The target is the type 4 fimbrial biogenesis protein PilZ from Gammaproteobacteria.

Target sequence: MSEQNLAIQSGIVRLDIADRAELCAAYMPFITNGGLFVKQQYLTNAYYDMGADVFLLMHLVEQNERMPVAGKVVWVTPRNTGSPRPPGIGVQFAAQDNGATQQRLETLLAGMLENRRTSYTM

Starting antibody Fv, with heavy and light chains each numbered sequentially: VH: QVQLVQSGAEVKKPGASVKVSCKASGYTFTFYRMHWVRQAPGQGLEWMGYIRIGNGNTKYAQNFQDRVTMTRDTSISTAYMELSRLRSDDTAVYYCARPLGHTEMSALAYWGQGTTVTVSS VL: DIVMSQSPSSLSASVGDRVTITCKSSQSLIPSEFLDFGRAWYQQKPGKSPKLLIYWASTRASGVPDRFSGSGSGTDFTLTISSLQPEDFATYYCQQAFFTHTFGQGTKLEIK

Folding the sequences together gives this model.
């Protein structure tokens, strides 16, 4: 399938996550079922409204692991806001995978999340 | 060398229950789901459900929802499938199977040898 | 719920033939490239457990000969055996996994 008509007809998003640091930056642990922030650069010309279905094809490069992840848009950071935050969308993982995506990512991020919490007093 | 070794054949009467075991070795048992799939004589494969070994959470096929229970004992790396209120059309070979990877959609790469359950009136 | 239709139900072919087995799934709103991640093919010989041949619609499992290939196209996906060998006598099953897990009805391949 060509990407030429993705803005309206498809919710597919392809992204490469280069390493654990990038995954940690994108992961949204406070979202029910877990979530992932997807920078606008991965969305090409597609425009996503709140509540839209998104189908992520994630490549975890260090693990050489491909993860299909279904979700819904629960956050939008607009372009050109003057904010230091990058534009993009927050995707809540679908409950239908019985927490599989959340659990896998939290396993990969163990230590990084714990180090943050341990460092609250340093 | 992932291995899944299942318990032996069972003969049951209608109305009884059966509990099939699946002992896993060669990998970290708690990192993967265990699926159960059955095959009636001369028939195709029928997915029954899975258990996430790490937390015990289950997902059952609709046709089995009210009769199947999947459990595990992580201390002996063993998964269990129990089917209650047996009927003659539950006669089948029951397989445990581990997926290749960690996602819900992952294909079933490793299979037990199968356990024949015969339900005779 | 994804309903699977596998065809043909049986087929007879000679050593060296090219054969194609097709599965058609009912789900149409999910992008086909996403569904490919849940598409698999299994081989089962009499009295044996199923063996994974193809996953992600087109990736051969470890140890599977090159004559086996898979592809996806919309709601359809196929298994092709490019040059049949005597050991390929078996029943073949497709699978579509998308939150529920559905197997095709099977294709019994007989080699003349």
């Amino acid at each position: 399938m060509s990407e030429q008509n993705l803005a309206i007809q498809s919710g597919i998003v392809r992204l490469d996550i280069a390493d654990r640091a990038e995954l940690c930056a994108a992961y949204m642990p406070f979202i029910t079922n877990g979530g992932l922030f997807v920078k606008q650069q991965y969305l090409t010309n597609a425009y996503y409204d709140m509540g839209a279905d998104v189908f992520l094809l994630m490549h975890l490069v260090e693990q050489n692991e491909r993860m299909p992840v279904a979700g819904k848009v629960v956050w939008v950071t607009p372009r050109n806001t003057g904010s230091p935050r990058p534009p993009g969308i927050g995707v809540q993982f679908a409950a239908q995978d019985n927490g599989a995506t959340q659990q896998r990512l939290e396993t990969l991020l163990a230590g990084m999340l714990e180090n943050r919490r341990t460092s609250y007093t340093m | 060398q992932v291995q899944l070794v299942q318990s032996g054949a069972e003969v049951k009467k209608p109305g009884a229950s059966v509990k099939v075991s699946c002992k896993a070795s060669g990998y970290t048992f708690t990192f993967y789901r265990m699926h159960w799939v059955r095959q009636a004589p001369g028939q195709g494969l029928e997915w029954m459900g899975y258990i996430r070994i790490g937390n015990g959470n289950t997902k059952y096929a609709q046709n089995f929802q009210d009769r199947v229970t999947m459990t595990r004992d992580t201390s002996i790396s063993t998964a269990y499938m129990e089917l209650s209120r047996l009927r003659s059309d539950d006669t089948a070979v029951y397989y445990c199977a581990r997926p290749l990877g960690h996602t819900e959609m992952s294909a079933l790469a490793y299979w037990g040898q199968g356990t024949t359950v015969t339900v005779s009136s | 719920d994804i309903v699977m239709s596998q065809s043909p139900s049986s087929l007879s072919a000679s050593v060296g033939d090219r054969v194609t087995i097709t599965c058609k799934s009912s789900q149409s709103l999910i992008p086909s490239e996403f569904l490919d991640f849940g598409r698999a093919w299994y081989q089962q010989k009499p009295g044996k457990s199923p063996k994974l041949l193809i996953y992600w619609a087109s990736t051969r499992a470890s140890g599977v000969p090159d004559r086996f290939s898979g592809s996806g196209s919309g709601t359809d996906f196929t298994l092709t055996i490019s040059s049949l060998q005597p050991e390929d006598f078996a029943t073949y099953y497709c699978q579509q996994a998308f939150f529920t897990h559905t197997f095709g009805q099977g294709t019994k391949l007989e080699i003349k």

All structures and binding effects described here come from computational prediction, not from laboratory measurement.

What happens with light p.Phe99Ser, which replaces a CDR-L3 ring resting against target Ala70, Gln96 and Asp97? Predicted affinity is lower than for the starting design, which remains the baseline. The candidate has no reliable binding pose, probably because the small, polar serine cannot cover the same surface.

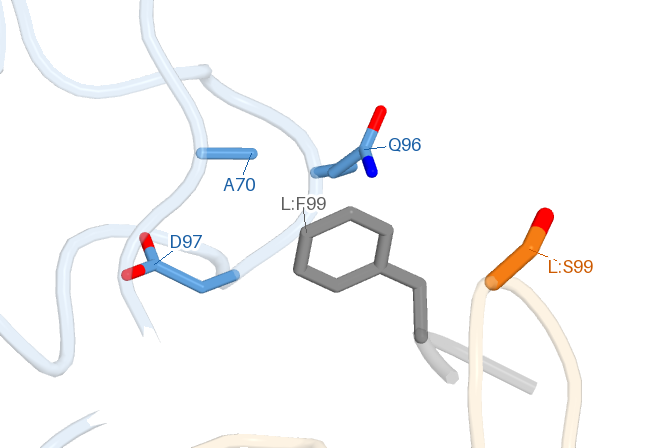
Light p.Phe99Ser, with the old side chain in gray, the new one in orange, and target Ala70, Gln96 and Asp97 in blue. In every panel, a dashed line is a polar contact in that particular model; a bond that most other predictions lack is treated as absent in the text.

How does light p.Pro31Leu fare in CDR-L1, where the proline touches target Ile12 and Phe55? This candidate is predicted to bind far worse. Its contacts cannot be assigned with confidence, but proline restricts the backbone, and leucine may let the loop lose a useful shape.

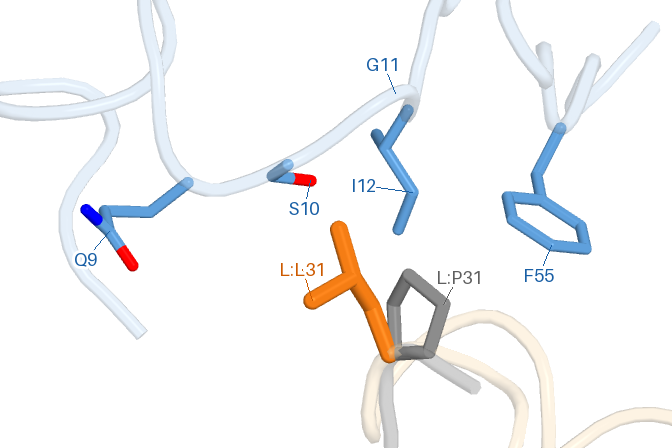
Light p.Pro31Leu, overlaid on the earlier design's pose, with target Gln9, Ser10, Gly11, Ile12 and Phe55.

What about light p.Ile30Met, at the neighboring residue that also meets target Phe55? Predicted affinity is lower, and the antibody's placement becomes uncertain. Methionine is hydrophobic too, but its flexible, unbranched chain may settle less readily against the ring.

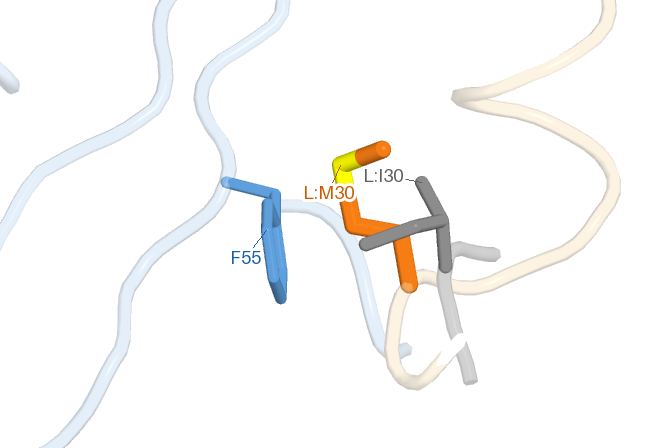
Light p.Ile30Met beside target Phe55.

What does light p.Phe34Trp do where CDR-L1 lies against target Phe55, Leu57, Pro68, Val69 and Ala70? The candidate is predicted to bind worse. No dependable pose emerges, and the larger indole may be a poor fit for a hydrophobic patch that accommodates phenylalanine.

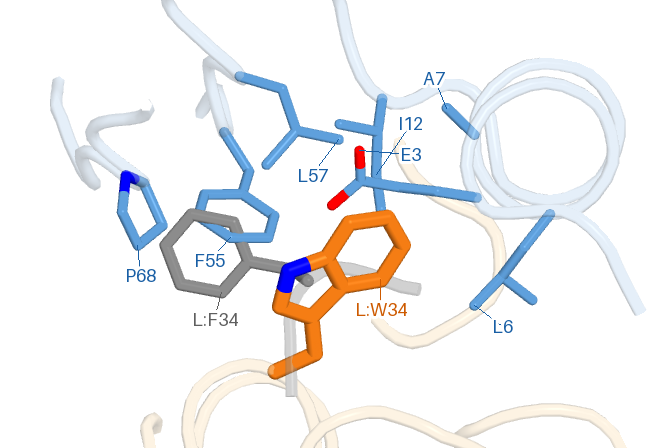
Light p.Phe34Trp among target residues including Ile12, Phe55, Leu57 and Pro68.

What follows from heavy p.Glu104Leu, which replaces a CDR-H3 glutamate lying against target Asp97? Predicted affinity is far higher, and this candidate becomes the baseline. Leucine touches both Asp97 and Ala100 of the target, probably relieving repulsion between two acids while adding nonpolar contact. Elsewhere, heavy Arg52 now meets target Gly99 and light Phe99 reaches target Ala94, while heavy Lys59 loses its hydrogen bond to the backbone of target Gln96.

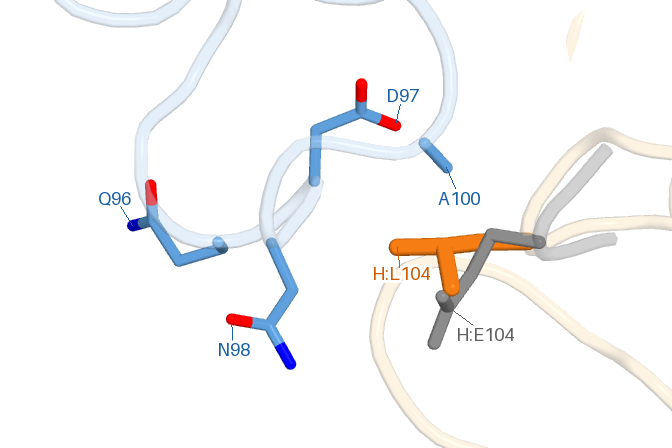
Heavy p.Glu104Leu with target Gln96, Asp97, Asn98 and Ala100.

How does the adjacent substitution, heavy p.Thr103Gln, affect a position that contacts target Met67 and Pro68? The result is predicted to bind far worse than the new baseline. Without a trustworthy pose the cause is unclear, though glutamine may be too long for the space that threonine occupies.

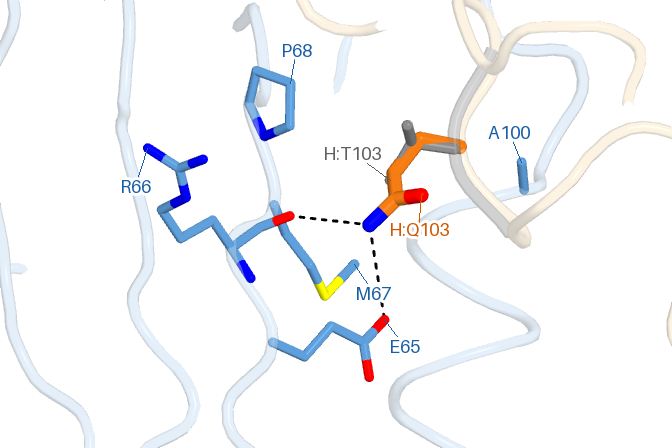
Heavy p.Thr103Gln with target Glu65, Arg66, Met67, Pro68 and Ala100.

What is the effect of light p.Leu29Ser, at a CDR-L1 residue whose backbone hydrogen-bonds to target Ser10? Predicted affinity is about the same, so the baseline keeps leucine. Serine makes no consistent contact with the target, suggesting that neither that bond nor the leucine side chain contributes much.

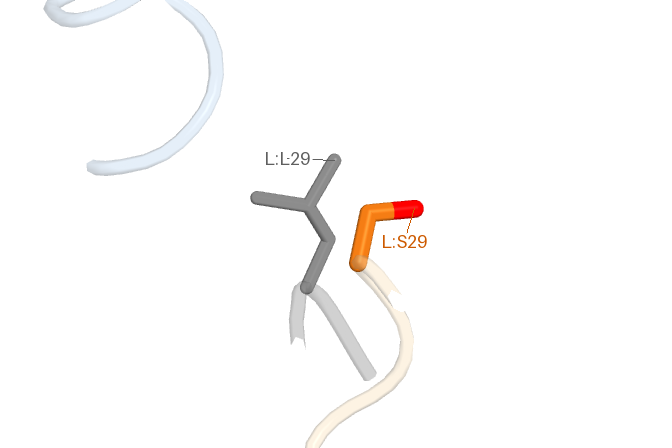
Light p.Leu29Ser, with no target residue near enough to be drawn.

What happens with heavy p.Arg33Lys in CDR-H1, where the baseline's arginine only grazes target Ala100? Predicted affinity is far lower, and the candidate cannot be placed reliably. So slight a contact does not explain the loss, although lysine's more concentrated charge may be harder to accommodate here.

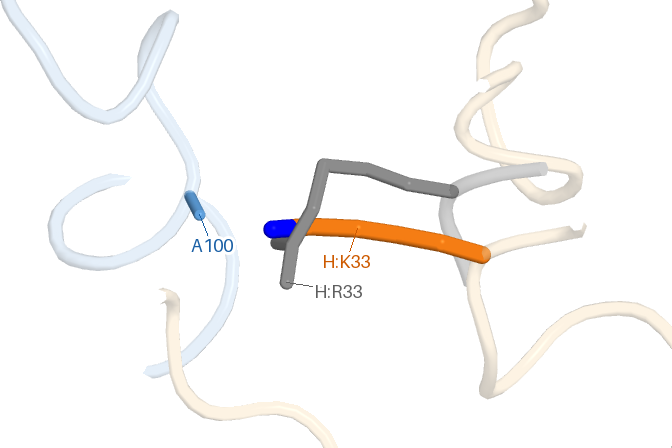
Heavy p.Arg33Lys near target Ala100.

And heavy p.Arg33Ile, replacing that same arginine at the edge of target Ala100? This candidate is predicted to bind better and becomes the baseline. Isoleucine also just brushes Ala100, so the contacts do not account for the gain. Taken together, the two substitutions suggest that a compact, uncharged side chain suits this spot better than a long, positive one.

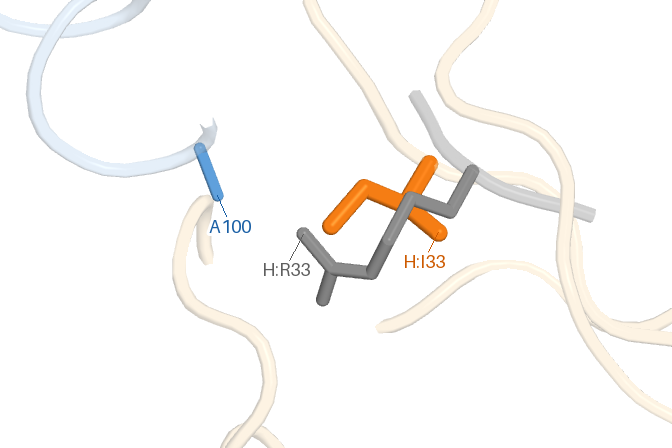
Heavy p.Arg33Ile near target Ala100.

How does heavy p.Phe31Glu fare, putting an acid in place of the CDR-H1 ring that touches target Thr107? Predicted affinity is essentially unchanged, and the substitution is not kept. Glutamate still touches Thr107, so this contact seems to depend little on side-chain chemistry.

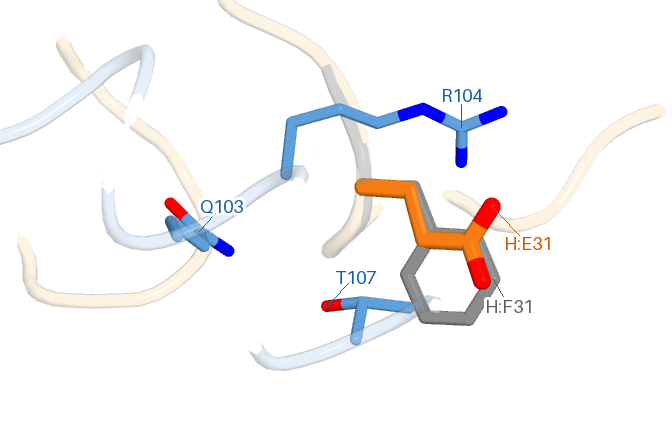
Heavy p.Phe31Glu with target Gln103, Arg104 and Thr107.

What does heavy p.Arg52Ile do in CDR-H2? The arginine hydrogen-bonds to target Gln103 and to the backbone of target Asn98 and Gly99, and it lies against Gly99, Ala100 and Gln103. With isoleucine, predicted affinity is higher, making this candidate the baseline. The new side chain contacts target Asn98, Ala100 and Gln103 without those hydrogen bonds. Arginine's bonds may not have repaid the cost of immobilizing a long, charged side chain and stripping away its water.

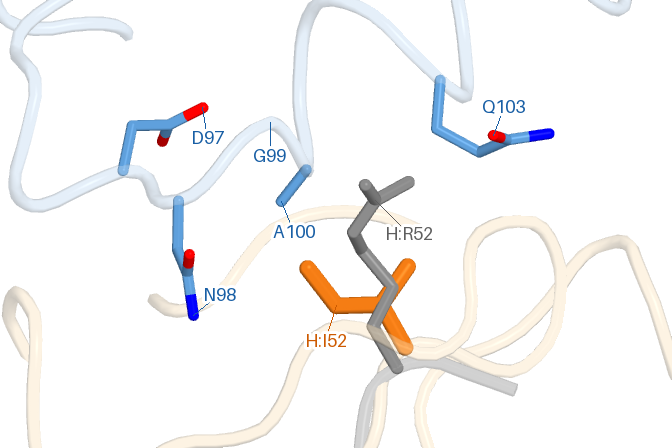
Heavy p.Arg52Ile with target Asp97, Asn98, Gly99, Ala100 and Gln103.

What about heavy p.Asn57Leu, at another CDR-H2 residue that hydrogen-bonds to the backbone of target Asn98? The candidate is predicted to bind about as well as the baseline, which retains asparagine. Leucine rests against Asn98, and that packing may roughly offset the lost bond.

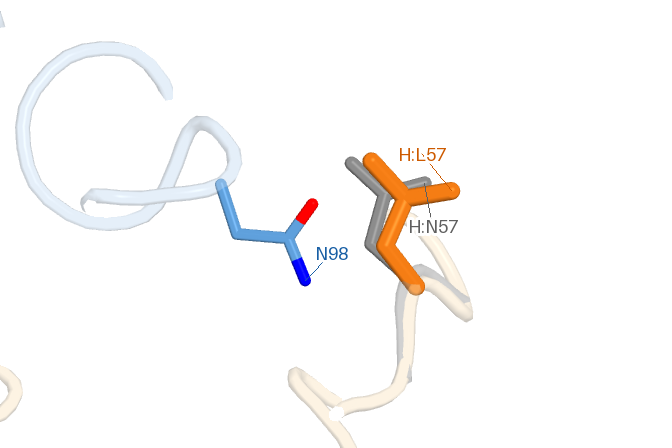
Heavy p.Asn57Leu beside target Asn98.

What follows from light p.Phe98Tyr, which adds a hydroxyl to a CDR-L3 ring touching target Ala70? Predicted affinity holds about level, and phenylalanine stays. Tyrosine keeps the same contact, so the shared ring probably matters more than the hydroxyl.

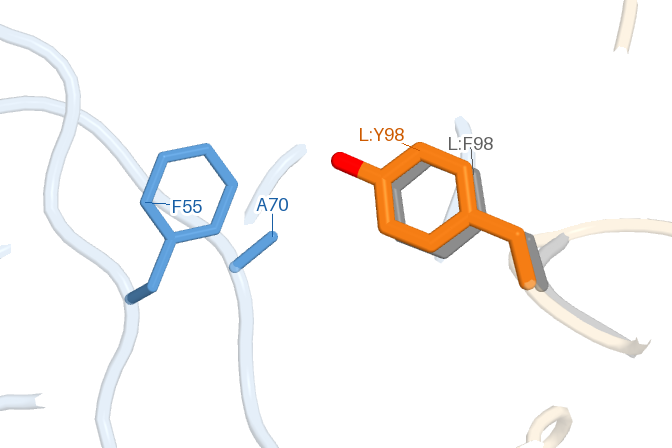
Light p.Phe98Tyr with target Phe55 and Ala70.

How does light p.Ile30Leu fare at the isoleucine that meets target Phe55? There is little change in predicted affinity, and the baseline stands. Leucine preserves the contact with Phe55. Since methionine is predicted to bind worse, this position may prefer a branched aliphatic side chain, wherever the branch falls.

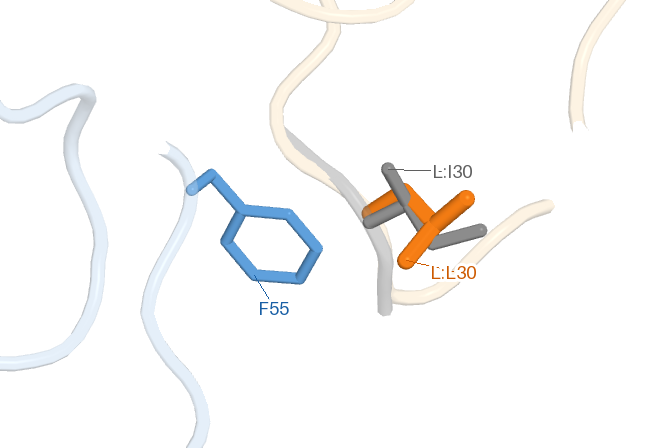
Light p.Ile30Leu beside target Phe55.

The best design overall carries heavy p.Arg33Ile, p.Arg52Ile and p.Glu104Leu with the light chain unchanged, and it is predicted to bind far better than the starting design.

Its sequence is: VH: QVQLVQSGAEVKKPGASVKVSCKASGYTFTFYIMHWVRQAPGQGLEWMGYIIIGNGNTKYAQNFQDRVTMTRDTSISTAYMELSRLRSDDTAVYYCARPLGHTLMSALAYWGQGTTVTVSS VL: DIVMSQSPSSLSASVGDRVTITCKSSQSLIPSEFLDFGRAWYQQKPGKSPKLLIYWASTRASGVPDRFSGSGSGTDFTLTISSLQPEDFATYYCQQAFFTHTFGQGTKLEIK

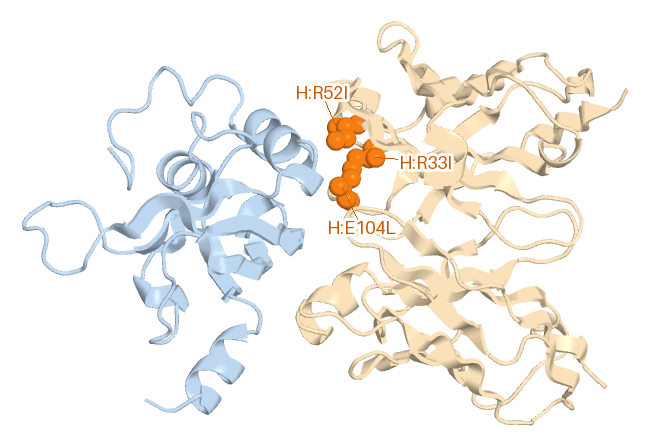
The whole final complex, with the target in pale blue, the antibody in pale orange, and side chains that differ from the start as orange spheres.

Against PilZ, the predictions favor closely fitted nonpolar side chains on two surfaces. The target's hydrophobic strand residues around Phe55, Pro68 and Ala70 are best met by isoleucine or leucine at light position 30, proline at light 31 and phenylalanine at light 34. Along the target stretch from Gln96 to Gln103, the favored residues are an aromatic ring at light 99 and branched aliphatic side chains at heavy 33, 52 and 104. Between these surfaces, the short heavy Thr103 meets target Met67. The modelled interface also includes a salt bridge from light Glu33 to target Arg14 and hydrogen bonds from CDR-H2 to target Asn98, while heavy 31 and 57 and light 29 and 98 tolerate the substitutions tried.

The predictions argue against an acid at heavy 104 beside target Asp97, a positive side chain at heavy 33 (especially lysine), arginine at heavy 52 and glutamine at heavy 103. On the light chain, they disfavor methionine at 30, leucine at 31, the larger tryptophan at 34 and the small serine at 99.